User: The target is DNA-directed RNA polymerase subunit Rpo5 from the TACK group, with this sequence: MKKKIDILEHELVPKHEVLDPKEAAEVLKNLGLHPWQLPWISIDDPVVKAIGAKPGDIVRIYRKSPTAGTSIAYRYVVVDVTKKTEA

The starting design is a 94-residue minibinder: NSPEEEEDDDQELALFKASRFMAKVLSAKEFKLFNMRLDSILKKMVKEGMSEEEFLNLIFKEVEIKDKKTKKKIRKYFKKNNAHKKIYKLYKSQ

Here is the predicted structure of the unmutated complex.
């Protein structure tokens, strides 16, 4: 009997979602930030690929804690997450 | 009633949409420079009261965009969407 692993059985994996443009603009306004000022996440990140996020998108991340409940983080999708100082 | 409030929402959306457009047309290297330098570019634009053409030329220089097709796409986008005016008002009002 074949048994497929149900994604719901892995609900400990943090949920990620792409914000639509109006919601992204409201979130950024509330944070007092521009998109590029958020922490960056690579387009090559497996979860970014799975949710279909593209460079320039904002991703909302729901993190669970056994004692603190759910926390929310935001990331800005980029191609290369390394920051280099060029003179 | 309050056109300022509606302009703020429209202006924030215009900034975000412009950044997404730039992500599509820029190379990986150009997009990285764009994201690193855009704060200073926007501050200079407002401080000096730059026109659309002056603002775009500053972007092309600071982001090191050399491809004429890319520059043309960016000029067309900003003109079509009135993006310079909206972004200028947003950043000036802050």
């Amino acid at each position: 009997m074949k048994k497929k692993i149900d994604i719901l059985e892995h609900e400990l994996v943090p949920k990620h979602e792409v914000l639509d443009p109006k919601e992204a603009a409201e979130v950024l306004k509330n944070l007092g930030l521009h998109p590029w000022q958020l922490p960056w996440i690579s387009i090559d990140d497996p979860v970014v690929k799975a949710i279909g996020a593209k460079p320039g998108d904002i991703v909302r991340i729901y993190r669970k804690s056994p004692t603190a409940g759910t926390s929310i983080a935001y990331r800005y999708v980029v191609v290369d997450v390394t920051k280099k100082t060029e003179a | 009633n309050s056109p300022e409030e509606e302009e703020d929402d429209d202006q924030e959306l215009a900034l975000f949409k412009a950044s997404r457009f730039m992500a599509k047309v820029l190379s990986a290297k150009e997009f990285k420079l764009f994201n690193m330098r855009l704060d200073s570019i926007l501050k200079k634009m407002v401080k000096e009261g730059m026109s659309e053409e002056e603002f775009l030329n500053l972007i092309f220089k600071e982001v090191e965009i050399k491809d004429k097709k890319t520059k043309k796409k960016i000029r067309k986008y900003f003109k079509k969407n009135n993006a310079h005016k909206k972004i200028y008002k947003l950043y000036k009002s802050q």

How does it sit on the target?

Advisor: Every structure and effect here is a prediction, with no binding measurements behind it. The binder's first helix lies against a target helix spanning Pro21 to Lys29, with binder Phe16 reaching target Pro21, Ala24 and Ile58. Its second helix places Asn35, Leu38, Asp39 and Leu42 around target Trp36, and Phe31 against target Tyr76 and Val78.

User: What does Ser19Val/Asn35Phe do to the binder?

Advisor: This variant scores below the start, which remains the running best. Binder Ser19 only grazes the target, but Asn35 rests against target Trp36, Trp40 and Tyr76 and hydrogen-bonds to the tyrosine. The variant has no reliable predicted placement. Phenylalanine cannot make that bond, though the effects of the two changes cannot be separated.

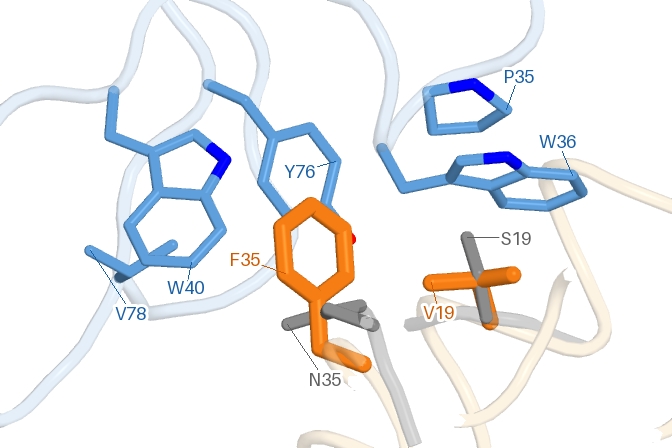
Ser19Val/Asn35Phe near target Trp36, Trp40 and Tyr76, with old side chains gray, new ones orange and target residues blue. Each close-up shows one of several predicted models, with close polar atoms joined by dashes; only those that persist from model to model count as bonds in the text.

User: How about Glu12Lys/Leu13Ala?

Advisor: By the model, it is less likely to bind than the start. In the first helix, Glu12 lies against target Lys29, and Leu13 covers target Pro21, Lys22 and Ala25. How the variant docks is uncertain, so charge repulsion from Lys29 and lost nonpolar surface are only possible explanations.

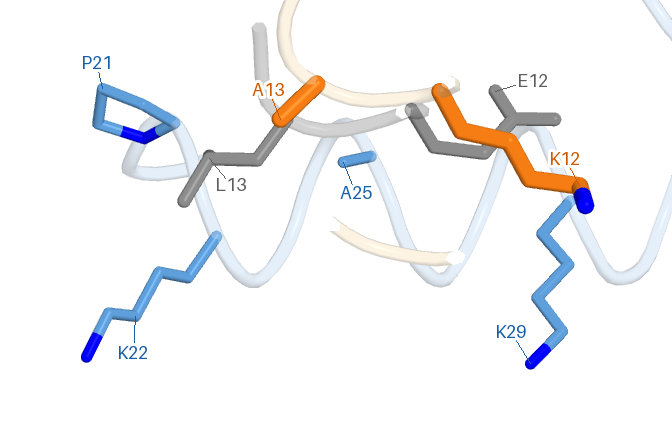
Glu12Lys/Leu13Ala beside target Pro21, Lys22, Ala25 and Lys29.

User: And Leu38Met?

Advisor: It scores far above the start and becomes the running best. Both side chains touch target Trp36, but the surroundings adjust. Binder Phe34 now meets that tryptophan, while Leu15 and Asp39 stop pressing on it; binder Phe16 reaches target Pro35, and Asp39 settles against target Gln37. The flexible, unbranched methionine may let the helices fit better around the indole ring.

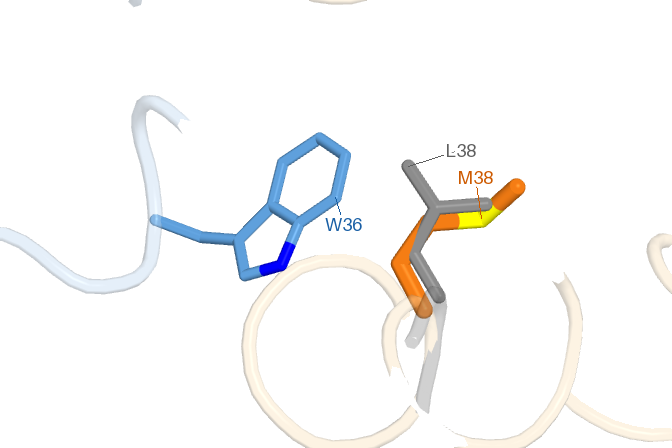
Leu38Met next to target Trp36.

User: With Met38 carried forward, what does Asn35Val do?

Advisor: The variant scores below the running best. Valine still touches target Trp36 and Trp40, but both the contact and the hydrogen bond with target Tyr76 disappear. Binder Leu15 picks up target Pro35 and Trp36, apparently too little to replace what the amide provides.

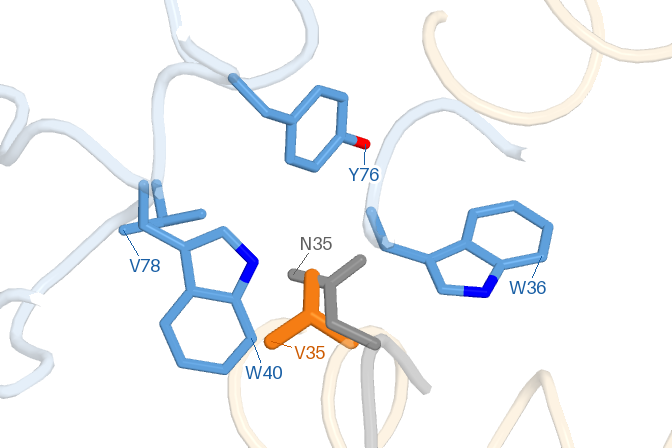
Asn35Val among target Trp36, Trp40, Tyr76 and Val78.

User: What happens with Phe16Tyr/Phe31Arg?

Advisor: Binding is far less likely than for the running best, by the model. Tyr16 keeps the old ring's contacts, adds target Leu28 and hydrogen-bonds to the backbone of target Gly56. Arg31 leaves target Tyr76 and Val78 for Pro55 and Val79, and binder Lys32 loses its hydrogen bond to target Thr82. Trading a ring for a charge on that nonpolar patch looks costly, but this pair alone cannot establish it.

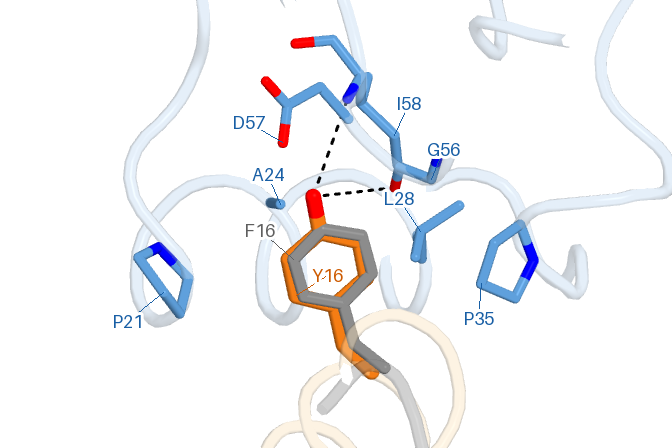
Phe16Tyr with target Pro21, Leu28, Gly56 and Ile58.

User: What about Leu13Lys?

Advisor: That scores below the running best. Leucine spans target Pro21, Lys22 and Ala25, whereas lysine touches only Lys22. The proline and alanine offer a nonpolar surface, which probably suits leucine better than a long, charged side chain.

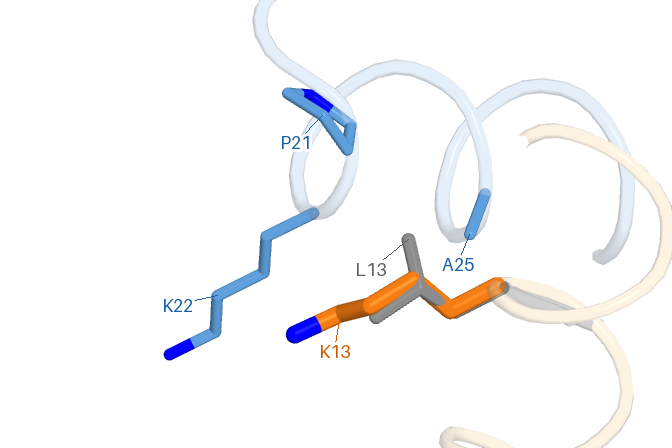
Leu13Lys facing target Pro21, Lys22 and Ala25.

User: How does Phe16Ser fare?

Advisor: The model makes it less likely to bind than the running best. Phenylalanine fills the space between target Pro21, Ala24, Pro35 and Ile58, while serine hardly reaches the first three and misses Ile58. Binder Asp9 also loses its salt bridge to target Lys29. An underfilled hydrophobic pocket is the likely cost.

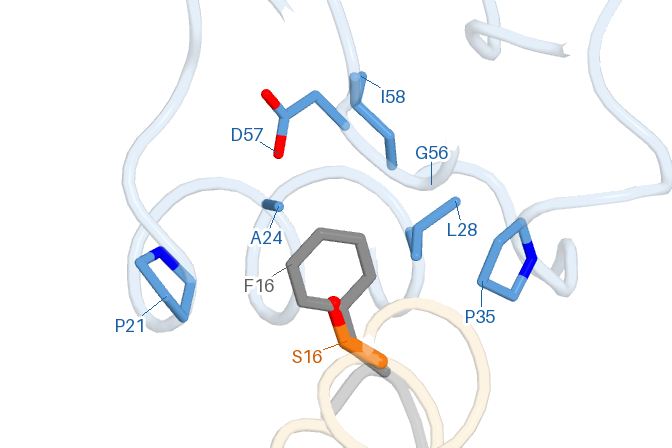
Phe16Ser amid target Pro21, Ala24, Pro35 and Ile58.

User: And Asp39His?

Advisor: It scores far below the running best. From the second helix, Asp39 hydrogen-bonds to target Trp36 and Gln37. With histidine, the model finds no dependable arrangement of the complex. Presumably a bulkier, mostly neutral ring cannot stand in for the compact carboxylate at this polar spot.

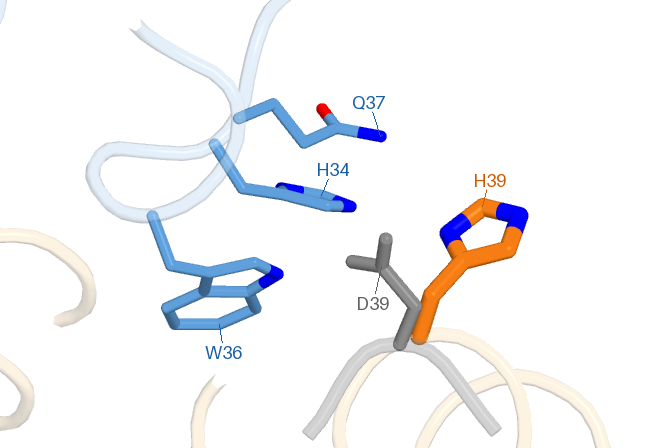
Asp39His beside target His34, Trp36 and Gln37.

User: What does Glu12Tyr give?

Advisor: This variant scores above the running best and takes its place. Glutamate touches only target Lys29, while tyrosine lies across Ala25, Leu28 and Lys29. Binder Leu15 also gains contact with target Pro35 and Trp36, and Asp39 adds a hydrogen bond to target His34. The broad ring probably helps by covering more of the target helix.

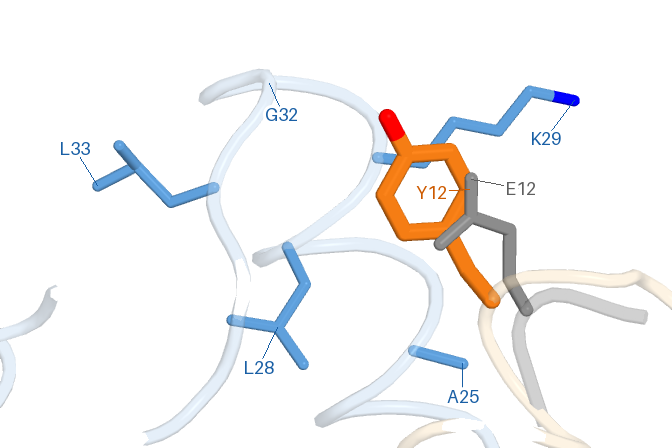
Glu12Tyr alongside target Ala25, Leu28 and Lys29.

User: On the design with Tyr12 and Met38, what does Phe16Tyr do alone?

Advisor: It scores about level with the running best and is not kept. The ring retains its neighbors and adds hydrogen bonds to the backbone of target Gly56 and Ile58, which may only repay the cost of burying a hydroxyl. This points to Phe31Arg as the trouble in the earlier pair, although position 12 differs between the two.

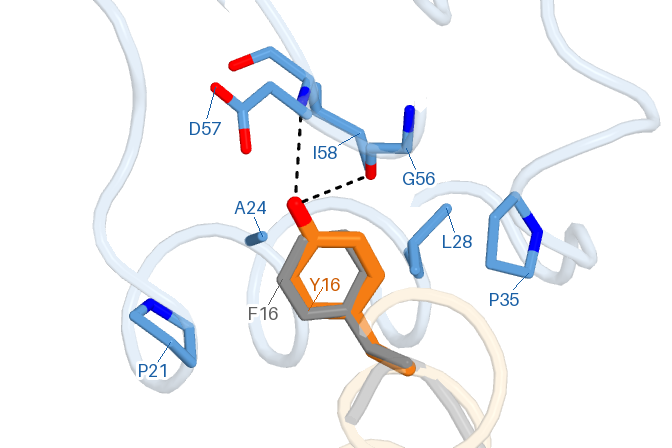
Phe16Tyr near target Pro35, Gly56 and Ile58.

User: How about Lys32Leu?

Advisor: By the model, it is about as likely to bind as the running best, so Lys32 stays. The lysine forms a salt bridge with target Asp80 and a hydrogen bond with Thr82; leucine leans on target Trp40 instead. The new nonpolar contact may offset the loss, or those polar links may be worth little.

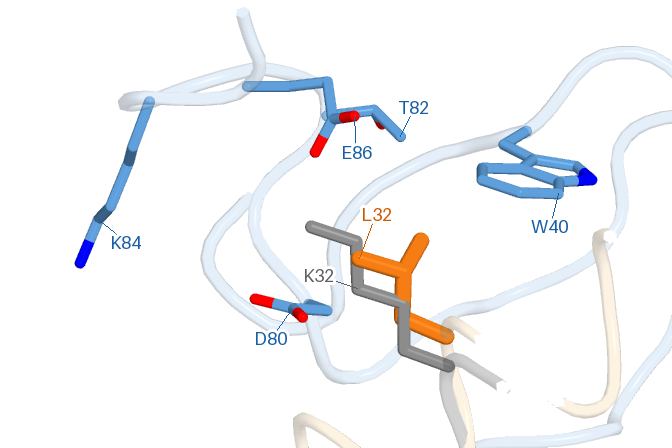
Lys32Leu with target Trp40, Asp80 and Thr82.

User: And Arg20Leu/Leu42Asp?

Advisor: The pair roughly ties with the running best, and neither change is carried forward. Leu20 still touches target Gly56 but lacks arginine's salt bridge to Asp57. Asp42 only brushes target Trp36, where leucine rests against it. Binder Ser19 also loses that tryptophan, and Phe31 loses target Tyr76 and Val78. The contacts do not explain why these losses are tolerated.

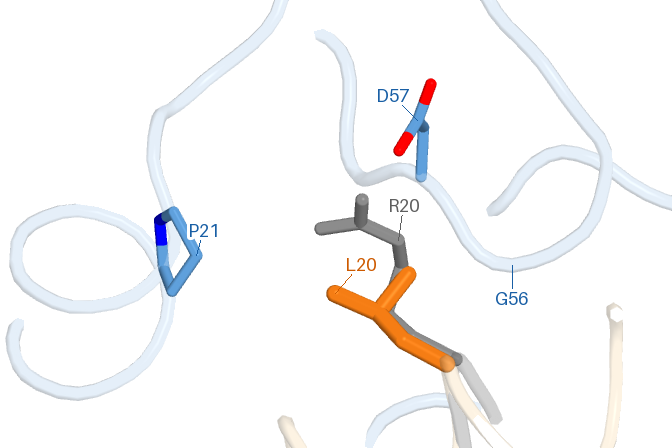
Arg20Leu near target Pro21, Gly56 and Asp57.

User: What comes of Tyr12Phe?

Advisor: It scores much the same as the running best, which keeps tyrosine. Phenylalanine holds on to target Leu28 and Lys29 but no longer reaches Ala25. The ring therefore seems to matter more here than the hydroxyl.

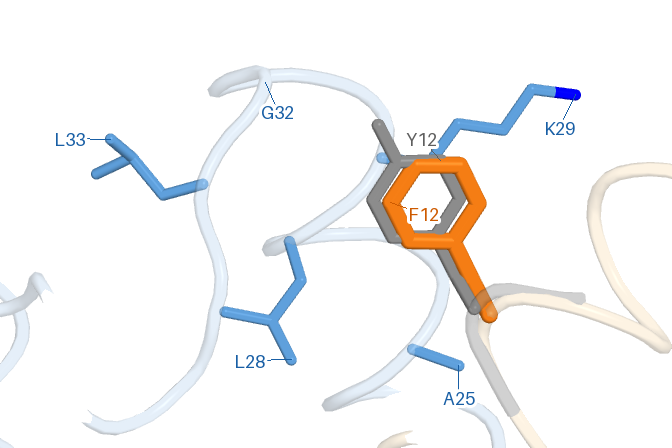
Tyr12Phe beside target Ala25, Leu28 and Lys29.

User: What about Lys80Glu?

Advisor: Predicted binding is essentially unchanged, and the running best stands. This position is in the binder's fourth helix, where neither side chain makes lasting contact with the target, which probably explains why reversing the charge is tolerated.

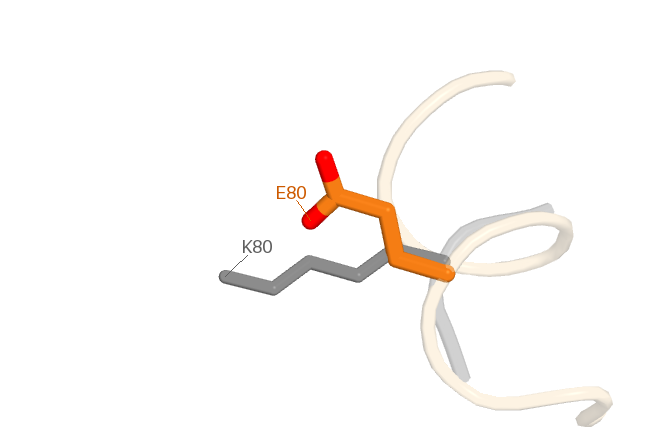
Lys80Glu, with no target residue near enough to draw.

User: How does Lys32Gln compare?

Advisor: It scores on a par with the running best and is not adopted. Glutamine gives up the salt bridge to target Asp80 and the bond to Thr82, instead hydrogen-bonding to the Asp80 backbone and touching target Lys83. Together with the leucine variant, this suggests that position 32 needs no positive charge.

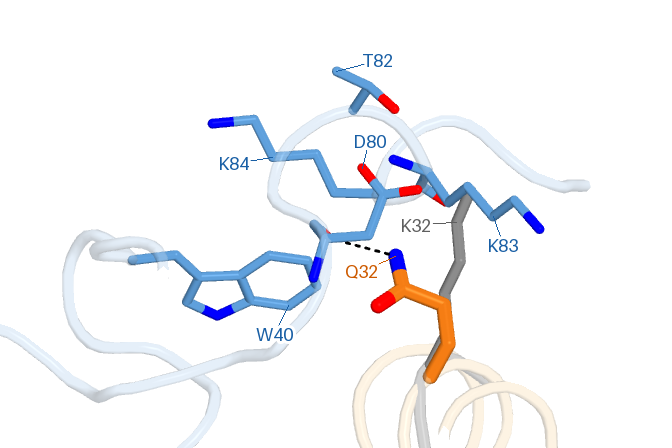
Lys32Gln by target Asp80, Thr82 and Lys83.

User: And Arg20Glu?

Advisor: The model finds it about as likely to bind as the running best, so Arg20 remains. The salt bridge with target Asp57 gives way to two negative charges close together. That would ordinarily be unfavorable, and the contacts do not account for the tie, though water may screen the charges.

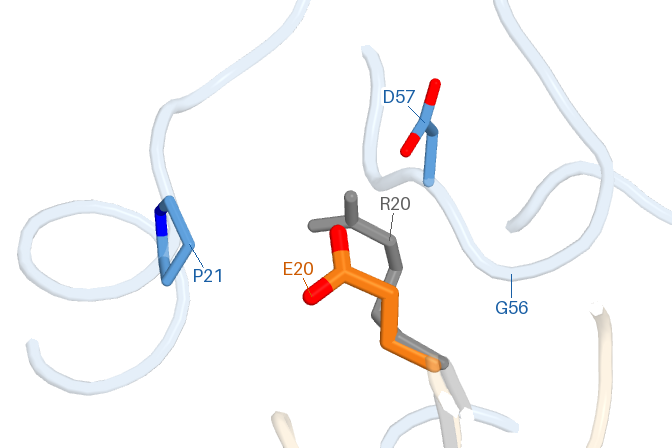
Arg20Glu near target Gly56 and Asp57.

User: What does Asp8Lys/Asp9Leu do?

Advisor: It is more likely to bind, by the model, and becomes the running best. In the preceding design, neither aspartate holds a steady contact. Now Lys8 lies against target Lys29, and Leu9 covers target Ala25, Glu26 and Lys29. Extending the contact between the two helices plausibly explains the gain, though the changes come together.

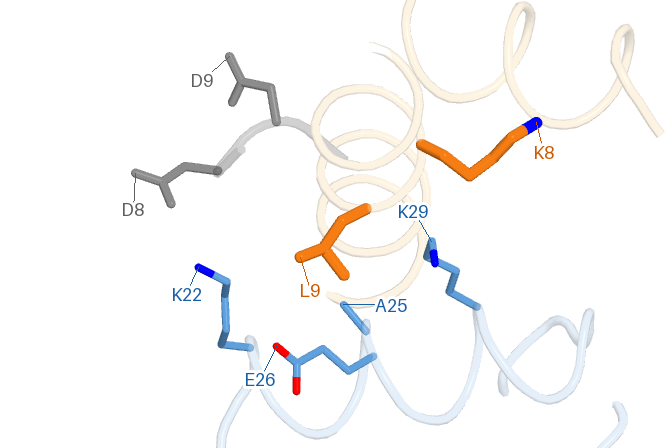
Asp8Lys/Asp9Leu near target Ala25, Glu26 and Lys29, with the old binder laid onto the new pose.

User: From there, what about Lys8Glu?

Advisor: The variant scores about even with the running best, which retains Lys8. Glutamate rests against target Lys29 just as lysine does. Charge at position 8 thus seems unimportant, hinting that Leu9 contributes more to the pair, although no variant isolates it.

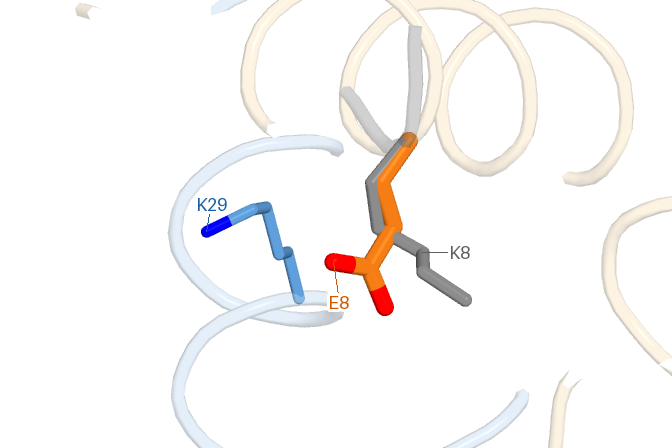
Lys8Glu next to target Lys29.

User: How does Leu13Tyr/Phe31Tyr fare?

Advisor: It scores below the running best and is set aside. Tyr13 keeps target Pro21 and Ala25 and adds Lys22. Tyr31 still touches target Pro55 and Val78, but exchanges its nonpolar contact with Tyr76 for hydrogen bonds to that residue and the backbone of target Gly56. The contacts give no clear reason for the drop; extra bulk or a buried hydroxyl at either site could be responsible.

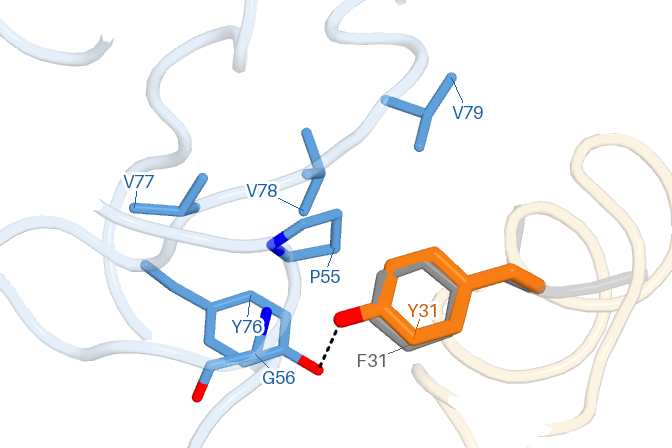
Phe31Tyr among target Pro55, Gly56, Tyr76 and Val78.

User: Which design comes out best overall?

Advisor: The one carrying Asp8Lys/Asp9Leu/Glu12Tyr/Leu38Met, which scores far above the start and has a confidently predicted interface: NSPEEEEKLDQYLALFKASRFMAKVLSAKEFKLFNMRMDSILKKMVKEGMSEEEFLNLIFKEVEIKDKKTKKKIRKYFKKNNAHKKIYKLYKSQ

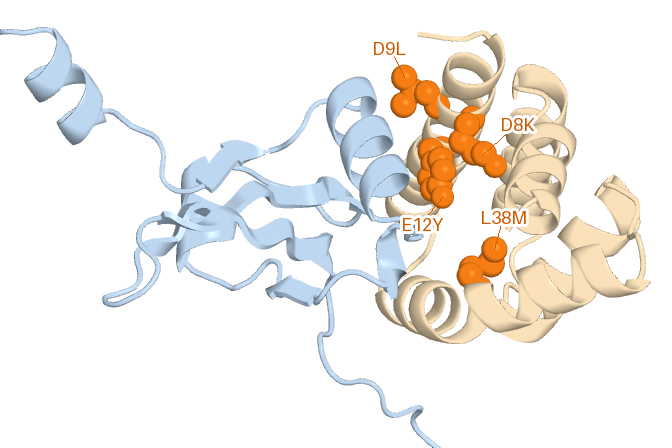
The whole final complex, with the target pale blue, the binder pale orange and side chains that differ from the start as orange spheres.

User: So what does this target want from a binder?

Advisor: The predictions favor a nonpolar face on the binder's first helix, laid against the target from Pro21 to Lys29. That means leucine at 13 and probably at 9, an aromatic ring at 12, and phenylalanine or tyrosine at 16 to fill the pocket by target Ile58.

On the second helix, they favor Met38 against target Trp36, flanked by compact hydrogen-bonding residues: Asn35 for target Tyr76, and Asp39 for target His34, Trp36 and Gln37. Phenylalanine looks preferable at 31, though it is only replaced in paired changes. Binder positions 8, 20, 32 and 80 tolerate different charges, and the salt bridges at 20 and 32 each appear dispensable.

By the model, the things to avoid are lysine at 13, a small polar residue at 16, and replacements that give up the hydrogen bonds at 35 or 39.